Client: The target is a DUF1653 domain-containing protein from Micrococcales.

Target sequence: MRCMALMLIKPGVYAHFKGRRYEVIGVGRHSETQEEFVFYRKLYGDRSYWVRPAAMFTEHIVCDDYSGPRFFAIDP

Starting antibody Fv: VH: EVKLVESGGGLVKPGGSLKLSCAASGFTFSDDDFSWVRQTPEKRLEWVVSIYELGYKNYLDSVKGRFTVSRDNARNILYLQMTSLRSEDTAMYFCARESEHQDDDYDTLDVWGAGTSVTVSS VL: DVLMTQTPLSLPVSLGDQASISCRSSQTFYQGYDDYQLDWFLQKPGQSPKLLIYKVSNKASGVPDRFSGSGSGTDFTLKISRVEAEDLGVYYCFQDYYDYDTFGGGTKLEIK

Consultant: Nothing here is measured, so every structure and every effect on binding is a model's prediction.

Client: Numbering each chain sequentially, what comes of heavy chain (HC) E to D at position 53 with D to N at position 105?

Consultant: That variant ranks far worse, so the start remains the parent sequence. HC E53 makes a backbone hydrogen bond with target K18, and HC D105 forms salt bridges with target R52 and R70. Neutral asparagine cannot form those bridges, but without a reliable pose the cause is uncertain.

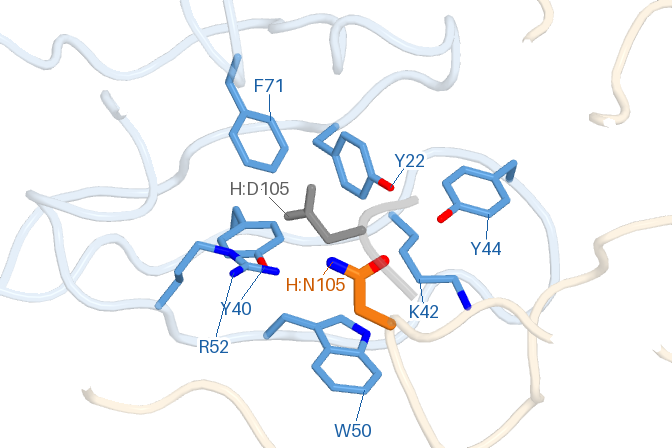
HC D to N at position 105, overlaid on the parent pose near target Y40, W50 and R52, with the old side chain gray, the new orange and the target blue. Throughout, dashed lines are the polar contacts of just the one model drawn; the text counts only contacts that most of the models share.

Client: What about HC E to S at position 100, D to G at 103 and D to N at 107?

Consultant: It is predicted to bind more weakly. In the parent sequence, HC E100 has a backbone hydrogen bond with target K42, while HC D103 and D107 pair with target R52 and K18. Removing acids opposite a basic surface may hurt, though the variant's placement is unreliable.

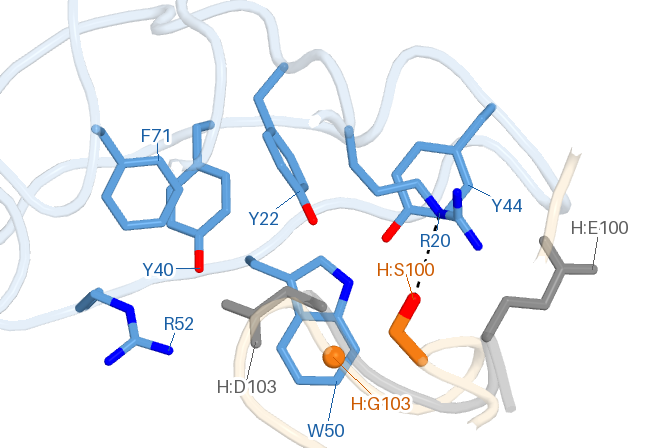
HC D to G at position 103 and E to S at 100, with target Y22, Y40 and R52.

Client: And HC E to D at position 53 with Y to K at 56?

Consultant: The pair is computed to be unfavorable. The HC Y56 ring rests against target F17, D65 and Y66, and lysine is probably a poor stand-in there. The new contacts cannot be modelled confidently.

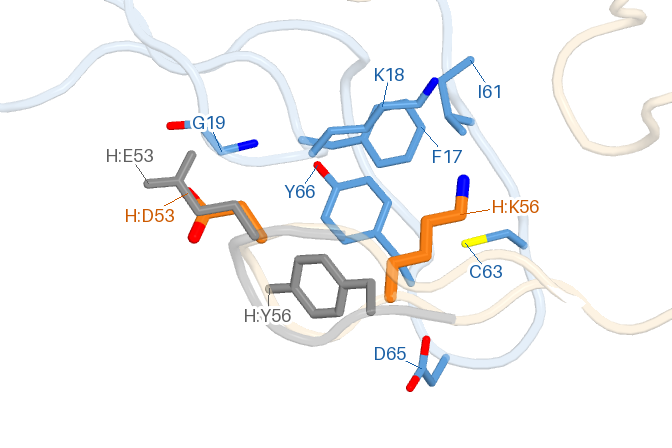
HC Y to K at position 56 and E to D at 53, overlaid on the parent pose beside target F17, K18 and Y66.

Client: How does HC Y to P at position 52 with Y to R at 59 fare?

Consultant: It ranks worse. HC Y52 lies against target F17 and K18, and HC Y59 against target D64. Both rings go, and proline may distort CDR-H2, but no dependable pose confirms that.

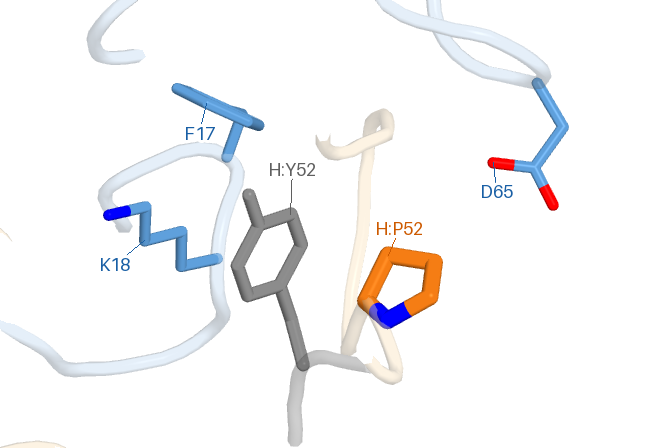
HC Y to P at position 52, overlaid on the parent pose near target F17, K18 and D65.

Client: Suppose HC takes D to Y at position 33, E to S at 53 and D to S at 104?

Consultant: These are predicted to be tolerated, without gain, so the parent sequence stays. Where aspartate only grazes target K18, HC Y33 covers target K18 and R20. HC S53 trades contact with target G19 for another hydrogen bond to the K18 backbone. HC S104, however, loses the aspartate's hold on target K18 and R20, so gains and losses may cancel.

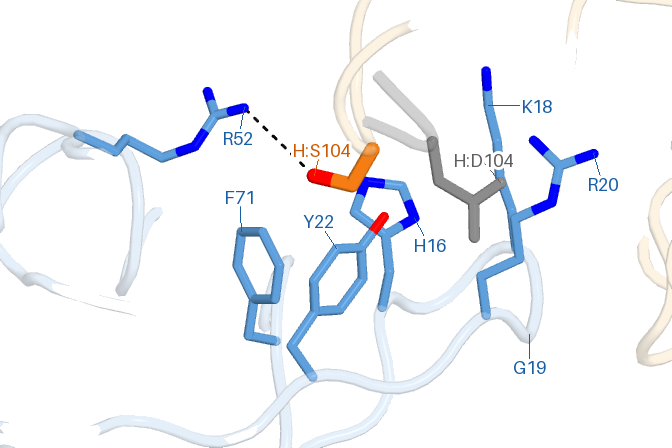
HC D to S at position 104, among target H16, K18, R20 and Y22.

Client: What of HC Y to M at position 52, Y to N at 59 and E to W at 100?

Consultant: Weaker binding is predicted. The rings facing target F17, K18 and D64 disappear, and a bulky indole replaces the acid near target K42. With the pose uncertain, contacts cannot say which matters.

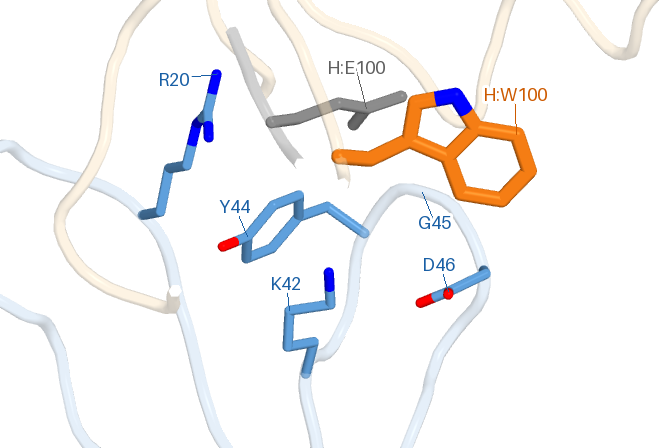
HC E to W at position 100, near target K42, Y44 and G45.

Client: In the light chain (LC), what does D to Y at both positions 35 and 99 do?

Consultant: This variant ranks better and becomes the parent sequence. Neither aspartate has a steady partner, whereas LC Y35 brushes target M56 and LC Y99 brushes target I61, V62 and C63. LC Y30 also gains a hydrogen bond to target E59. Rings plausibly suit this largely nonpolar patch better than charges, though such light contacts explain the gain only partly.

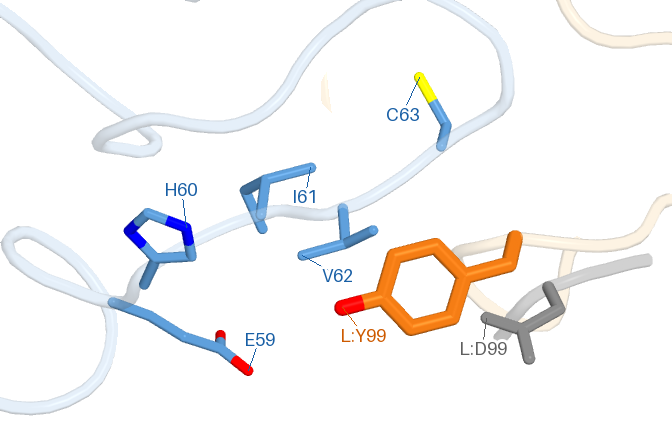
LC D to Y at position 99, beside target I61, V62 and C63.

Client: How about HC L to F at position 54 and D to V at 103, plus LC Y to R at 98?

Consultant: The set is predicted to be damaging. HC F54 shifts to target R21, losing leucine's backbone bond with target K18. HC V103 touches target Y22, K42 and W50 but lacks the acid's links to Y40 and R52. LC R98 pairs with target E59, yet puts a positive charge near target R70, which the tyrosine hydrogen bonds.

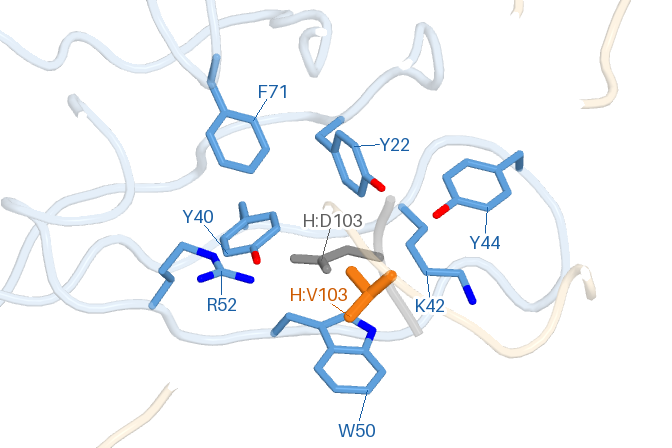
HC D to V at position 103, with target Y22, Y40, W50 and R52.

Client: And HC H to M at position 101 and D to Q at 105, with LC Y to E at 98?

Consultant: It ranks about level and is not carried forward. HC M101 loses faint contacts with target K42 and W50, HC Q105 loses the bridges to target R52 and R70, and LC E98 leaves target E59, I61 and R70. New contacts, such as HC E100 bonding to target Y44, may compensate.

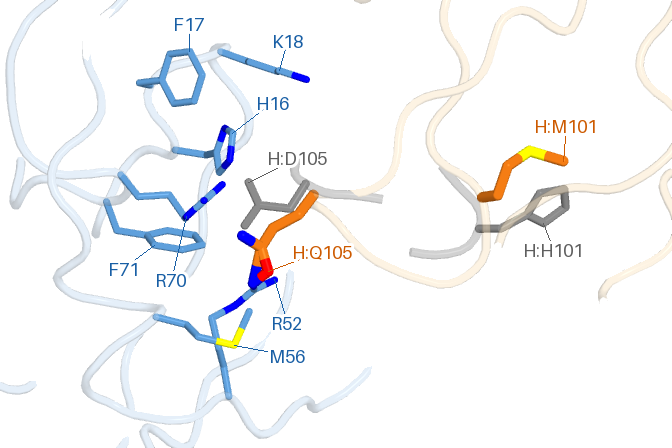
HC D to Q at position 105 and H to M at 101, with target H16, R52 and R70.

Client: What happens with HC D to Y at position 33 and D to P at 103?

Consultant: The variant is predicted to bind more weakly. HC Y33 again settles on target K18 and R20. HC P103 keeps a backbone bond with target R52 but gives up the salt bridge and the hydrogen bond to target Y40, which may outweigh the added ring.

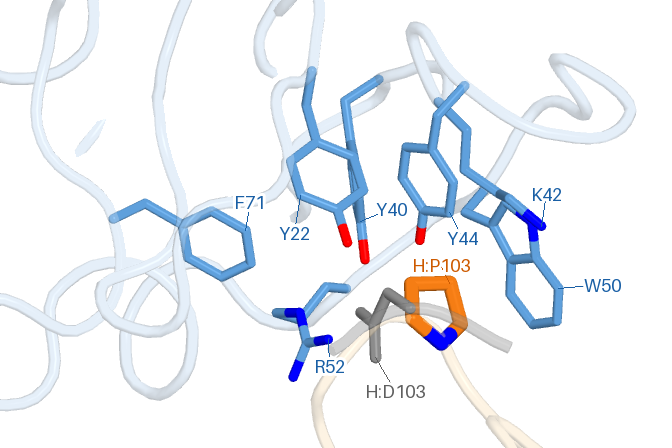
HC D to P at position 103, near target Y22, W50 and R52.

Client: What about HC D to G at position 105, with LC Y to M at 98 and Y to L at 99?

Consultant: They are predicted to be tolerated, and the parent sequence stands. HC G105 loses the bridges to target R52 and R70, and LC M98 loses tyrosine's contacts with target E59, I61 and R70. LC L99 goes beyond tyrosine's light touch to nestle against target F17 and C63, perhaps offsetting this.

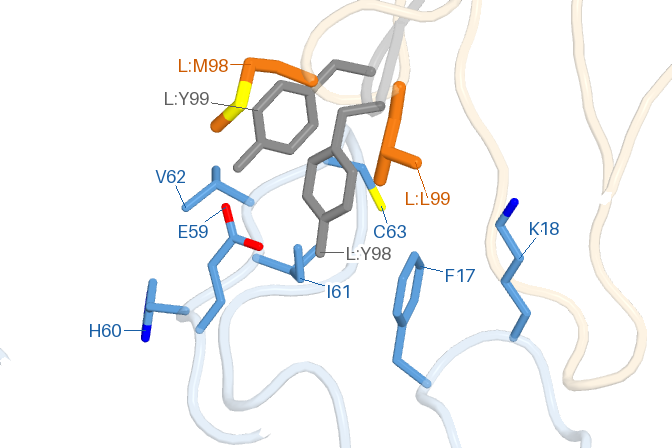
LC Y to L at position 99 and Y to M at 98, with target F17, V62 and C63.

Client: And HC Y to F at position 56 alongside D to P at 103?

Consultant: That ranks worse. Lacking the hydroxyl, HC F56 leaves target F17 and Y66 and only skims D65. HC P103 again lacks the acid's bonds to target Y40 and R52. Either substitution could be responsible.

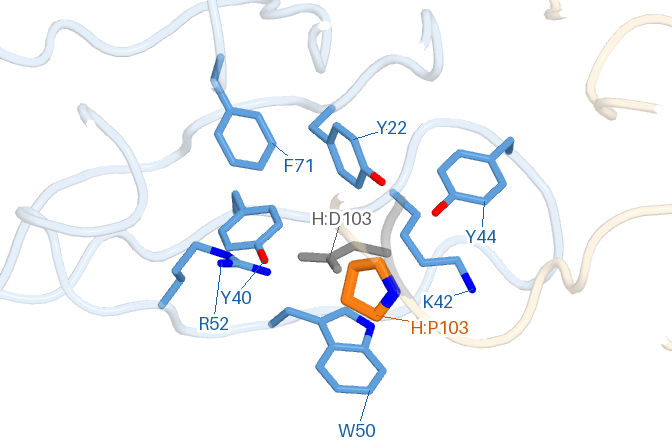
HC D to P at position 103, beside target Y22, K42 and W50.

Client: How do HC D to Y at position 31, Q to M at 102 and D to Q at 105 fare?

Consultant: Together they are computed to be unfavorable. HC Y31 and M102 lose backbone hydrogen bonds with target R20 and Y44. HC Q105 sits against target H16, R52 and F71 without salt bridges, and the unchanged HC D103 loses its bonds to target Y40 and R52. The polar network seems to loosen broadly.

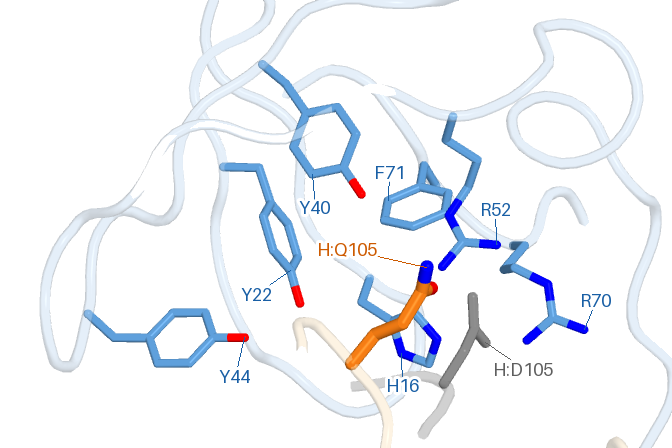
HC D to Q at position 105, with target H16, R52 and F71.

Client: What if HC D to Q at position 105 comes with G to V at 55?

Consultant: Predicted binding is much weaker. HC Q105 hydrogen bonds to target R70 in place of the salt bridges. HC V55 loses glycine's slight touch on target D65, and neighboring HC E53 and L54 lose their backbone bonds with target K18. Since Q105 appears in a tolerated variant, valine disturbing CDR-H2 is a plausible, unproven cause.

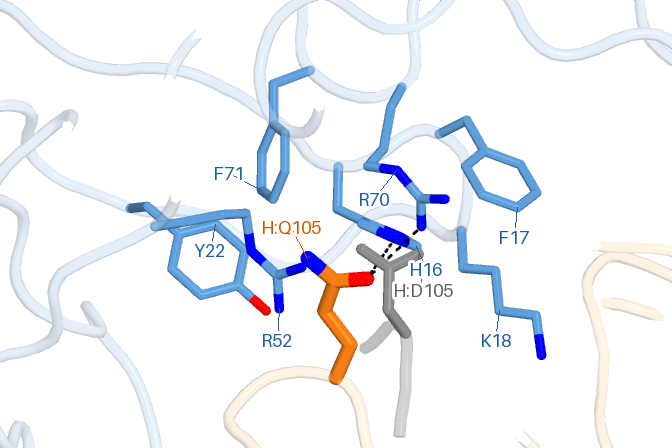
HC D to Q at position 105, near target H16, R70 and F71.

Client: And HC D to N at position 32, Y to W at 52 and L to I at 54?

Consultant: This combination is predicted to be damaging. HC N32 forfeits the salt bridge to target R20, and HC I54 keeps target G19 but loses K18. HC W52 reaches target C63 as well as F17 and K18, while HC Y56 comes off target F17, possibly crowded by the larger ring.

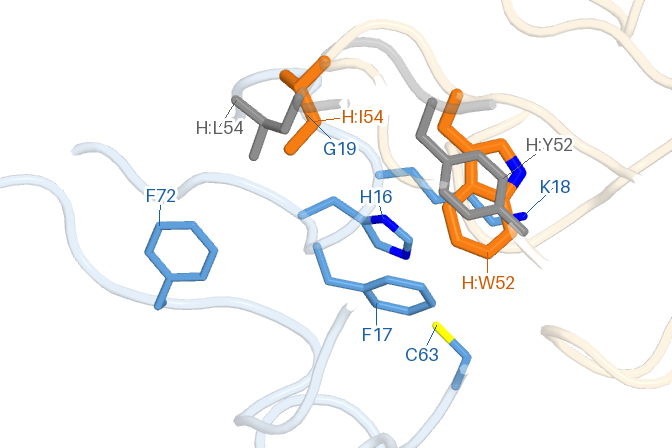
HC L to I at position 54 and Y to W at 52, with target F17, K18, G19 and C63.

Client: What about HC D to Y at position 33, E to S at 53 and E to D at 100?

Consultant: It ranks far better and becomes the parent sequence. HC Y33 replaces a marginal contact with packing against target K18 and R20 and hydrogen bonds to the G19 and R20 backbone. HC S53 adds a bond to the target K18 backbone, while HC D100 keeps glutamate's contacts with target K42 and Y44.

The first two substitutions also occur in the tolerated variant carrying HC S104. Here HC D104 remains and gains a salt bridge to target R20, which may let their benefit show. HC position 100 and the light chain differ too, so no single substitution earns the credit.

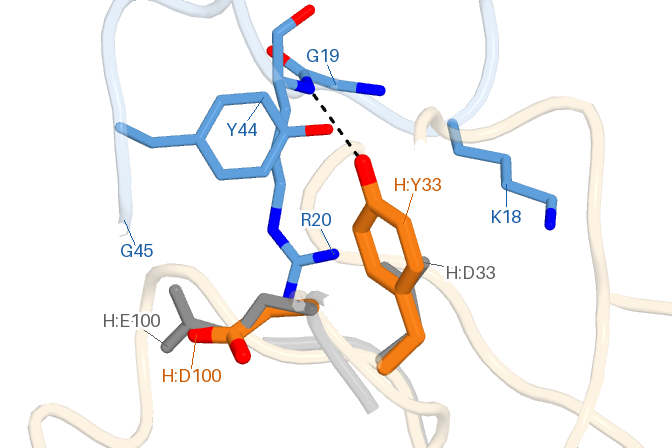
HC E to D at position 100 and D to Y at 33, with target K18, G19, R20 and Y44.

Client: How does HC Y to F at position 52 with LC Y to D at 99 compare?

Consultant: It is computed to be strongly unfavorable. In this parent sequence, LC Y99 hydrogen bonds to target H16 and R70 and lies among H16, F17, K18, I61 and C63, whereas aspartate merely grazes target V62 and C63. HC F52 keeps target K18 but loses F17. Uncovering that patch from both chains probably explains the drop.

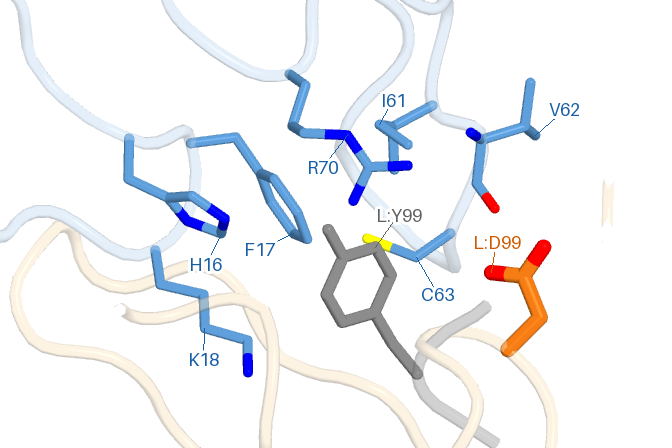
LC Y to D at position 99, among target H16, F17, I61, C63 and R70.

Client: Which design comes out best overall?

Consultant: The one with HC Y33, S53 and D100 plus LC Y35 and Y99. It ranks far better than the start, and its predicted interface is moderately confident.

Its sequence: VH: EVKLVESGGGLVKPGGSLKLSCAASGFTFSDDYFSWVRQTPEKRLEWVVSIYSLGYKNYLDSVKGRFTVSRDNARNILYLQMTSLRSEDTAMYFCARESDHQDDDYDTLDVWGAGTSVTVSS VL: DVLMTQTPLSLPVSLGDQASISCRSSQTFYQGYDYYQLDWFLQKPGQSPKLLIYKVSNKASGVPDRFSGSGSGTDFTLKISRVEAEDLGVYYCFQDYYYYDTFGGGTKLEIK

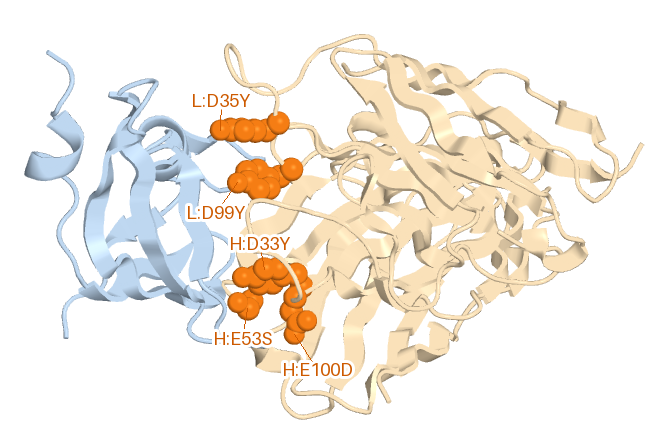
The whole final complex, with the target pale blue, the binder pale orange and side chains that differ from the start as orange spheres.

Client: So what does this target want from a binder?

Consultant: The predictions favor tyrosines that both pack and hydrogen bond: HC Y33 on target K18 and R20, and LC Y99 among target H16, F17 and I61. LC Y35 adds a ring against target P53 and M56. In CDR-H2 they favor HC Y52 and Y56 beside target F17, with small S53, L54 and flexible G55 preserving backbone bonds to target K18.

Acids suit the basic patches: HC D32 and D104 at target R20, and HC D103 at target R52. HC D105 also bridges arginines, but is replaceable in some combinations.

The predictions argue against replacing HC Y52, L54, Y56 or D103, against aspartate at HC 53 or LC 99, and against valine at HC 55. Every variant combines substitutions, so each of these preferences is an inference.